The target was a cytochrome c domain-containing protein from Bacteroidota.

Target sequence: MFFGFNSAPPKVPDARQVKKSADAVRAGTKIYLDKCQICHDAQDIDMRKKSYTQMMPMLASMVDMEKLSKKEIDQVAAYVYSVSKK

Starting antibody Fv, with VH and VL each numbered sequentially: VH: EVQLVESGGGLVQPGGSLRLSCAASGFTFSFYDMHWVRQAPGKGLEWVASIDPDVGDTSYADSVKGRFTISADTSKNTAYLQMNSLRAEDTAVYYCARGFPLSIEGLLLLYWGQGTLVTVSS VL: DIQMTQSPSSLSASVGDRVTITCRASQSISDDLAWYQQKPGKAPKLLIYSASSLFSGVPSRFSGSRSGTDFTLTISSLQPEDFATYYCQQDRNGLVTFGQGTKVEIK

Here is the predicted structure of the unmutated complex.
């Protein structure tokens, strides 16, 4: 009855929380290329033309679908932030 | 599945013209930069031109400026390379490639077509 | 313009050898460098991106490193399928630049 409705969604950092280090971006790029970009739906994402905040809902969906850990989520978020529109 | 298929190569005389096509599928065409990269027989890779299909921004290597024009038709998911005033040194296999962002200024050419041969000879 | 100076232009090696290929950028490009492998009659294939990150499905005998503006591709134990030409690539300011290539041949 309340299953799924009361589940906390995977937490995706907002733009202020996102890790910006080169190491986090590099790790996140690898996770994205290995797990996310090979999906058919990932081919329809225009990260260069959306702000990170606009990308957050799609990122949340992708990290949940790929069952990423908290560390991996922080790293993929760093990558998406690094390529998104500023 | 991302696919890129080049066509339009052939034999042409110096001073002639040729138009290459790169038919794209498996992704939203306007979301990604498209590139032409050429390779002369026995030589290395040389970038030729790039286009952002959404806004139409272009860039060219110095060796082709004023002679080559890159364009895109988003309704046909196709990029083009119009080559005018062809010279013997333009003889090459021409590849199209799709960009993938590494950073705002970074680029990764992850997807390539099979190439189409252009021979400029009298 | 950023120039990429790749060396050596060719080398001969035997299966099992350790092979090292170098690219030098004429100015700082941070880690924005990729390595590609190309076999005759085929389009290039990505090996390494961001200077040192191994692309999915690429064997672990390939590695990349950076020291300042010097970038190195290493094959720790050369295999028969590794005889190919290797290119480094960067882009900055909307211009894409490849190194001249390194042909790895059978000794």
């Amino acid at each position: 009855m309340f299953f799924g409705f009361n589940s906390a969604p995977p937490k995706v950092p907002d733009a202020r929380q996102v890790k910006k280090s080169a190491d986090a971006v590099r790790a996140g790029t690898k996770i994205y290329l290995d797990k996310c970009q090979i999906c058919h739906d990932a081919q329809d994402i225009d990260m260069r033309k959306k702000s990170y905040t606009q990308m957050m809902p799609m990122l949340a969906s992708m990290v949940d679908m790929e069952k990423l850990s908290k560390k991996e989520i922080d790293q993929v978020a760093a990558y998406v932030y690094s390529v998104s529109k500023k | 599945e991302v696919q890129l298929v080049e066509s339009g190569g052939g034999l042409v005389q110096p001073g002639g013209s040729l138009r290459l096509s790169c038919a794209a599928s498996g992704f939203t065409f306007s979301f990604y930069d498209m590139h032409w990269v050429r390779q002369a027989p026995g030589k290395g890779l040389e970038w030729v031109a790039s286009i952002d299909p959404d806004v139409g921004d272009t860039s060219y290597a110095d060796s082709v400026k004023g002679r080559f024009t890159i364009s895109a038709d988003t309704s046909k998911n196709t990029a083009y390379l119009q080559m005018n005033s062809l010279r013997a040194e333009d003889t090459a296999v021409y590849y199209c490639a799709r960009g993938f962002p590494l950073s705002i200024e970074g680029l990764l050419l992850l997807y390539w077509g099979q190439g189409t041969l252009v021979t400029v000879s009298s | 313009d950023i120039q990429m100076t790749q060396s050596p232009s060719s080398l001969s090696a035997s299966v099992g050898d350790r092979v090292t290929i170098t690219c030098r950028a004429s100015q700082s490009i941070s880690d924005d460098l990729a390595w590609y492998q190309q076999k005759p009659g085929k389009a290039p294939k990505l090996l390494i991106y961001s200077a040192s990150s191994l692309f999915s499905g690429v064997p672990s005998r390939f590695s990349g490193s950076r020291s300042g503006t010097d970038f190195t591709l290493t094959i720790s134990s050369l295999q028969p399928e590794d005889f190919a030409t290797y290119y480094c690539q960067q882009d900055r300011n909307g211009l894409v630049t490849f190194g001249q290539g390194t042909k790895v041949e059978i000794k």

Every structure and binding outcome here was a computed prediction, with no affinity measurement behind it.

We begin with VL S56N, in CDR-L2. The starting design, our parent sequence for now, could not be placed reliably on the target, so S56 had no known partner. According to the prediction, the mutant bound about as well as the parent sequence. Swapping a hydroxyl for an amide left the placement uncertain, and the mutation was not kept.

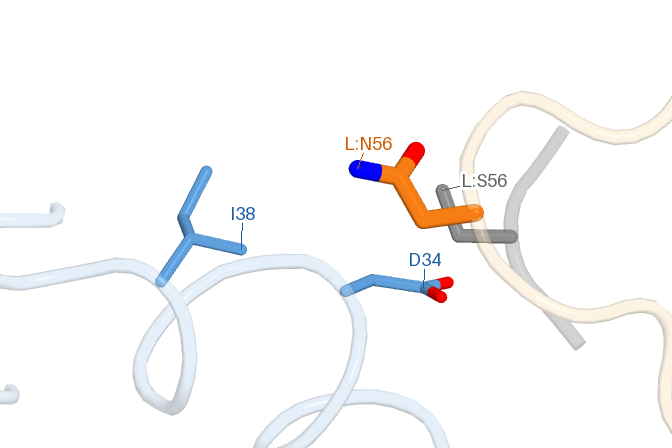
VL S56N near target D34 and I38, with the old side chain in gray, the new one in orange and target residues in blue. Throughout, dashed lines are the polar contacts of just the one model drawn; the text goes by what most predictions agree on, which may be fewer bonds.

The next mutant combined VH P101A and L108G, both in CDR-H3 and neither with an established contact. If these mutations were made, binding would probably be compromised. The pose stayed unresolved. Giving up a rigid proline and a leucine side chain might have loosened the loop, but no contacts could support that guess.

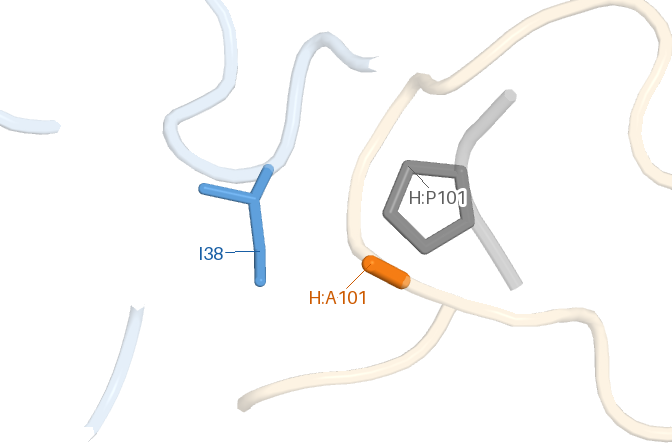
VH P101A near target I38, with the old binder laid onto the new pose.

Then came VH F31L in CDR-H1 with VL S52T in CDR-L2, again at residues whose partners were unknown. Under this pair, the modelled interface became weaker. One mutation removed an aromatic ring and the other added a methyl group, but without a trustworthy pose neither could be blamed.

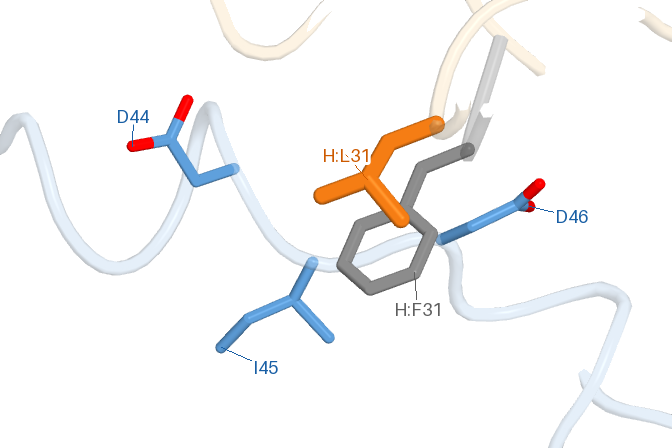
VH F31L beside target D44, I45 and D46.

VH G26D, in CDR-H1, was paired with VH P101G, and here too the old residues had no assignable contacts. The prediction had this mutant binding worse than the parent sequence. No dependable pose emerged. Glycine and proline both shape the backbone, so either loop might have been disturbed.

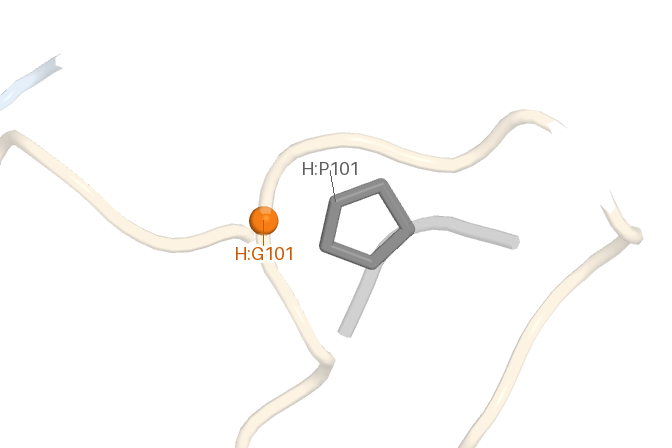
VH P101G, with the old binder laid onto the new pose and no target residue close enough to draw.

VH D33Y and G106S replaced an acid in CDR-H1 and a glycine in CDR-H3, neither yet tied to any target residue. Making both would probably have compromised binding. The complex remained too uncertain to say whether lost charge, added bulk or a stiffer loop mattered. We stayed with the starting design.

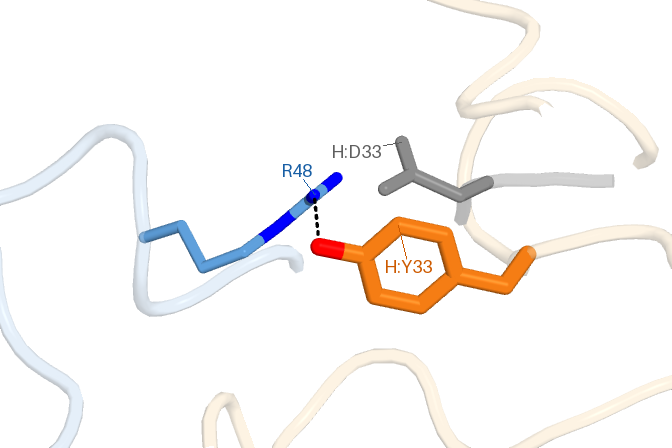
VH D33Y beside target R48.

Next was VH L107E, at a CDR-H3 leucine with no defined partner. Under L107E, the predicted interface became stronger. There was now a credible pose, in which E107 formed a salt bridge with R48, in a loop of the target. The carboxylate plausibly gave that arginine a better partner than leucine had. This mutant became the parent sequence.

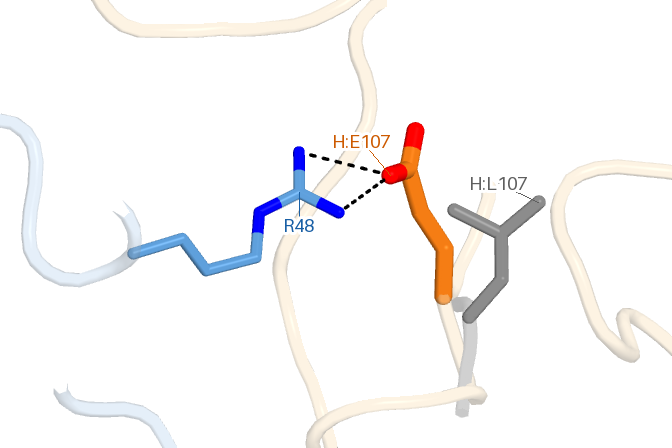
VH L107E beside target R48.

With that pose to read from, consider VH F31I and, in CDR-H3, VH S103F. F31 had rested against target D44, I45 and D46, while S103 only grazed target S82 and V83. According to the prediction, the mutant bound worse than the parent sequence. The pose became unreliable again. Isoleucine may have fitted the target loop poorly, or phenylalanine may have crowded CDR-H3, but the pair could not be separated.

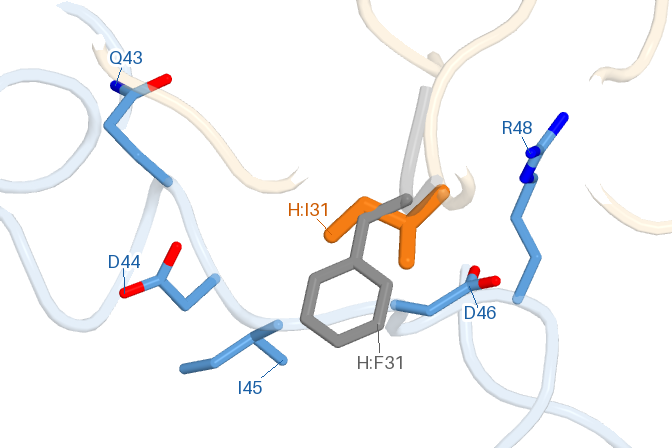
VH F31I with target Q43, D44, I45, D46 and R48.

VH E107W replaced the glutamate that paired with target R48. If it were made, binding would probably be left much as it was. The tryptophan lay against R48, and VL Y49 gained a hydrogen bond to the backbone of target K30. Aromatic rings can pack favorably on arginine, so these gains may have offset the lost salt bridge. Position 107 apparently had more than one way to engage R48, and the parent sequence kept its glutamate.

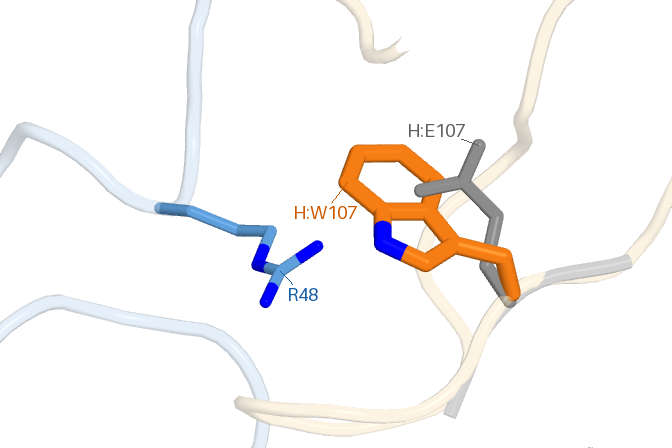
VH E107W beside target R48.

The following mutant carried VH T28I in CDR-H1 and VH I104R in CDR-H3. T28 had hydrogen-bonded to target D44, and I104 had only brushed target S82. With these mutations, the computed interface grew stronger.

I28 now packed against D44. R104 hydrogen-bonded to the backbone of target Y81 and S84, made a main-chain hydrogen bond with S82, and lay along S82, V83 and K86. A target helix ends here, and the exposed carbonyls at such an end suit a long, positively charged donor. That was a plausible source of the gain, though the mutations were not tested apart. Both entered the parent sequence.

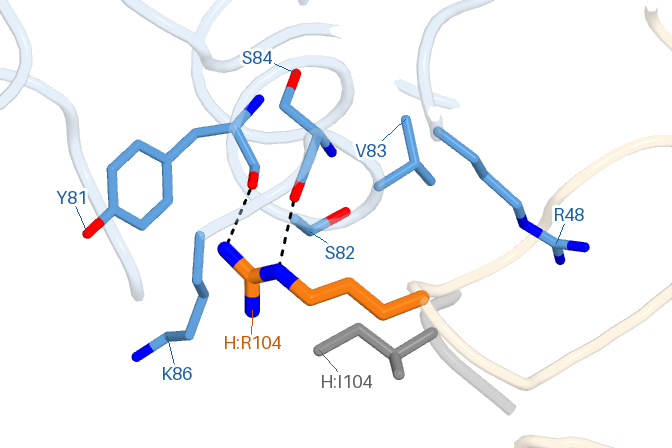
VH I104R with target R48, Y81, S82, V83, S84 and K86.

Now take VH R104L together with VL D31N, in CDR-L1. R104 had held that helix end, and D31 had formed a salt bridge with target R26. The mutant was predicted to bind far worse than the parent sequence. L104 made only glancing contact with target S82, V83, S84 and K86, and VL N31 scarcely reached R26. Leucine's side chain cannot donate hydrogen bonds and asparagine has no charge, so the likely cost was losing both polar anchors at once.

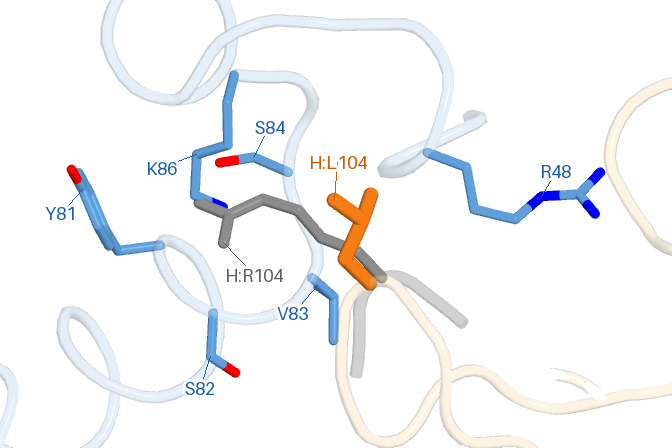
VH R104L with target R48, Y81, S82, V83, S84 and K86.

VH F31L was then tried with VH D52V, in CDR-H2. F31 had covered target D44, I45 and D46, and D52 had made a salt bridge with target K49. These mutations would probably have compromised binding.

L31 packed only on I45, and V52 hardly met D46 and K49. VH V55 picked up packing on K49, but VH R104 lost its main-chain bond to target S82, and VL Y49 no longer packed on target K30. Nonpolar contact was probably a poor substitute for an acid beside the lysine, although the leucine may have shared the blame. Neither mutation was kept.

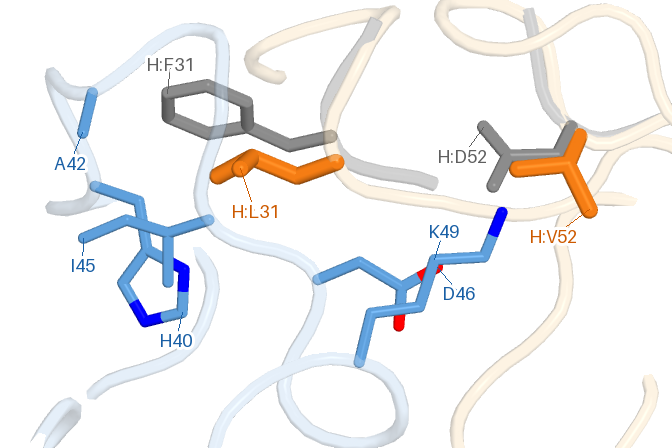
VH F31L and D52V near target H40, A42, I45, D46 and K49, with the old binder laid onto the new pose.

VH F31N and Y32H changed neighbors in CDR-H1. F31 had sat on that same stretch from D44 to D46, while Y32 had packed on target Q43 and hydrogen-bonded to its backbone. Under the pair, the modelled interface became stronger.

N31 hydrogen-bonded to the backbone of target D44 while still packing on I45 and D46, and H32 hydrogen-bonded to D44 as well. VH R104 lost its main-chain bond to target S82, which therefore seemed dispensable. This acidic loop may have preferred compact hydrogen-bond donors, though neither mutation could claim the credit alone. Both were carried forward.

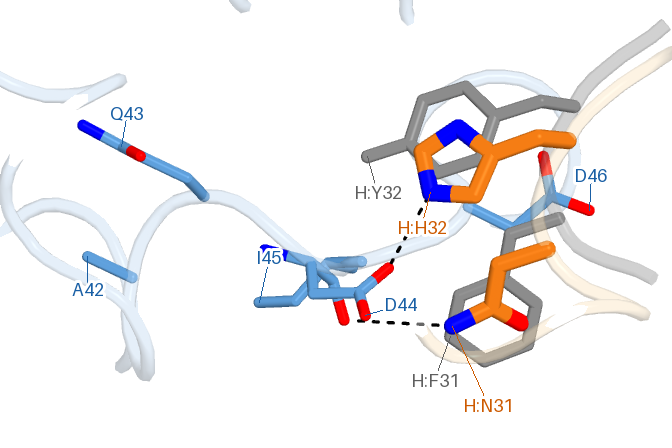
VH F31N and Y32H with target A42, Q43, D44, I45 and D46.

VH F100L changed a CDR-H3 ring that had nestled among target Y32, L33, Q37 and Y79, all in helices. According to the prediction, this mutant bound far worse than the parent sequence. Leucine kept only the packing on L33. Because the mutation came alone, the inference was fairly direct: being hydrophobic was not enough, and the site seemed to need the ring's breadth to reach the tyrosines and glutamine.

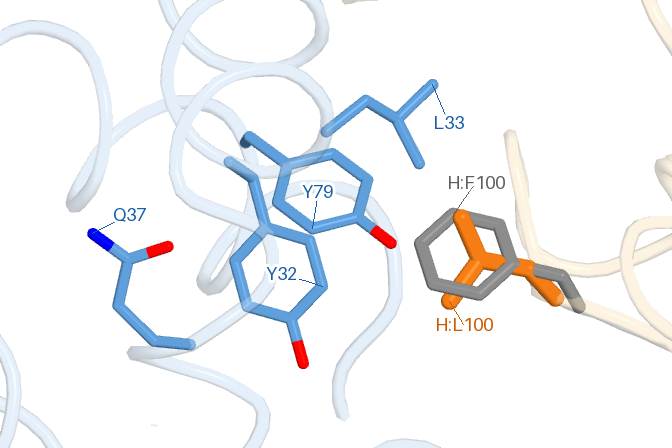
VH F100L among target Y32, L33, Q37 and Y79.

Still in CDR-H3, we come to VH P101E with S103Y. P101 had packed on target R48 and V83, with its backbone hydrogen-bonded to target Y79, and the backbone of S103 had bonded to R48. If both mutations were made, binding would probably be severely compromised.

E101 kept the Y79 bond and packed on R48, even forming a salt bridge with it, but lost V83 and came close to the like-charged target D46. Y103 packed on target V25 and hydrogen-bonded to R26. Meanwhile, VH R104 lost its bond to the target Y81 backbone and its packing on S82 and V83. Repulsion and a loosened hold on the helix end probably outweighed the new contacts, and the parent sequence stood.

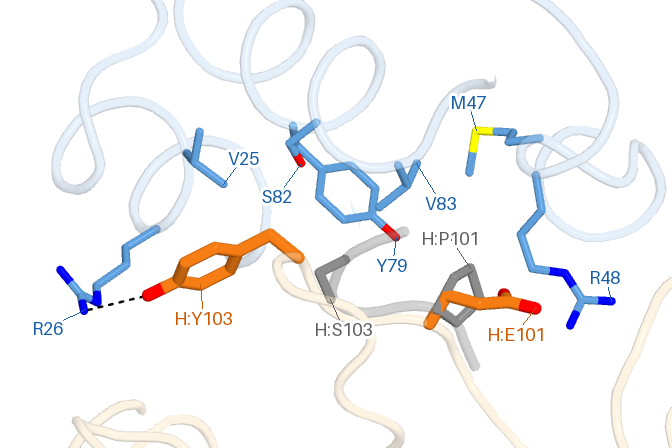
VH P101E and S103Y with target V25, R26, M47, R48, Y79, S82 and V83.

VH L108M altered a CDR-H3 leucine that had only skimmed target L33. Under L108M, the predicted interface became stronger. Methionine touched L33 just as lightly, and the backbones of VH S103 and G106 lost hydrogen bonds to target R48, so the contacts did not explain the gain. The mutation was kept.

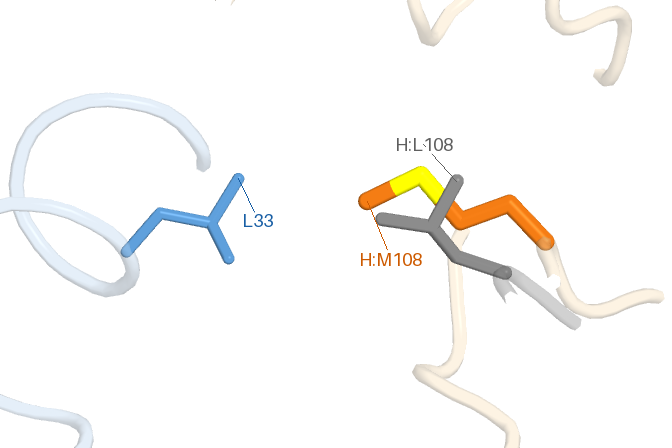
VH L108M beside target L33.

That mutant was the best design overall. It carried VH T28I, F31N, Y32H, I104R, L107E and L108M with VL unchanged, had a well-defined modelled interface, and was predicted to bind far better than the starting design.

Final sequence: VH: EVQLVESGGGLVQPGGSLRLSCAASGFIFSNHDMHWVRQAPGKGLEWVASIDPDVGDTSYADSVKGRFTISADTSKNTAYLQMNSLRAEDTAVYYCARGFPLSREGEMLLYWGQGTLVTVSS VL: DIQMTQSPSSLSASVGDRVTITCRASQSISDDLAWYQQKPGKAPKLLIYSASSLFSGVPSRFSGSRSGTDFTLTISSLQPEDFATYYCQQDRNGLVTFGQGTKVEIK

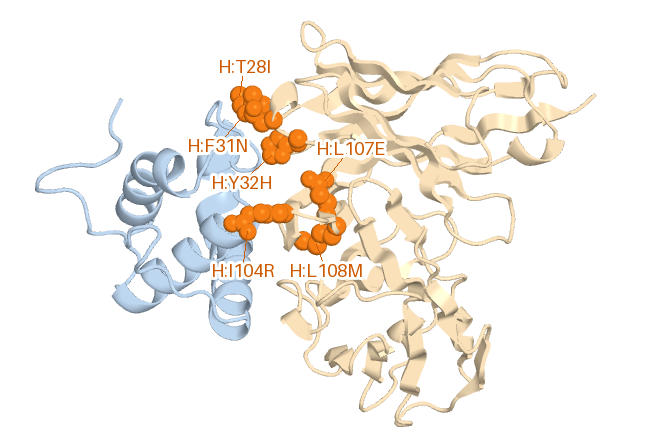
The whole final complex, with the target in pale blue, the binder in pale orange and side chains that differ from the start as orange spheres.

So what did this target want? The predictions favored a broad aromatic ring at VH 100, against target T29, Y32, L33, Q37 and Y79, with VL Y49 packing nearby on T29, K30 and L33. They favored proline at VH 101, against target R48 and V83, and arginine at VH 104, bonding to the helix end at Y81 and S84 despite the nearby positive K86. Methionine was preferred to leucine at VH 108, for no visible reason.

Around that center, the favored design matched charges. VH D33 and E107 paired with target R48, though tryptophan served about equally at 107. VH D52 and D54 paired with target K49, VL D31 with target R26, and VH R98 with target D41. In CDR-H1, VH F27 and I28 packed on target D41 and D44, respectively. A small polar residue at VH 31, introduced alongside H32, hydrogen-bonded to the target loop from Q43 to I45.

The clearest thing to avoid was trading the VH 100 ring for leucine. With less certainty, since these mutations came in pairs, the predictions also disfavored neutralizing the acids that faced target R26, R48 and K49, putting aliphatic residues at VH 31 or 104, placing bulky rings at VH 103, and replacing VH P101, particularly with an acid near target D46.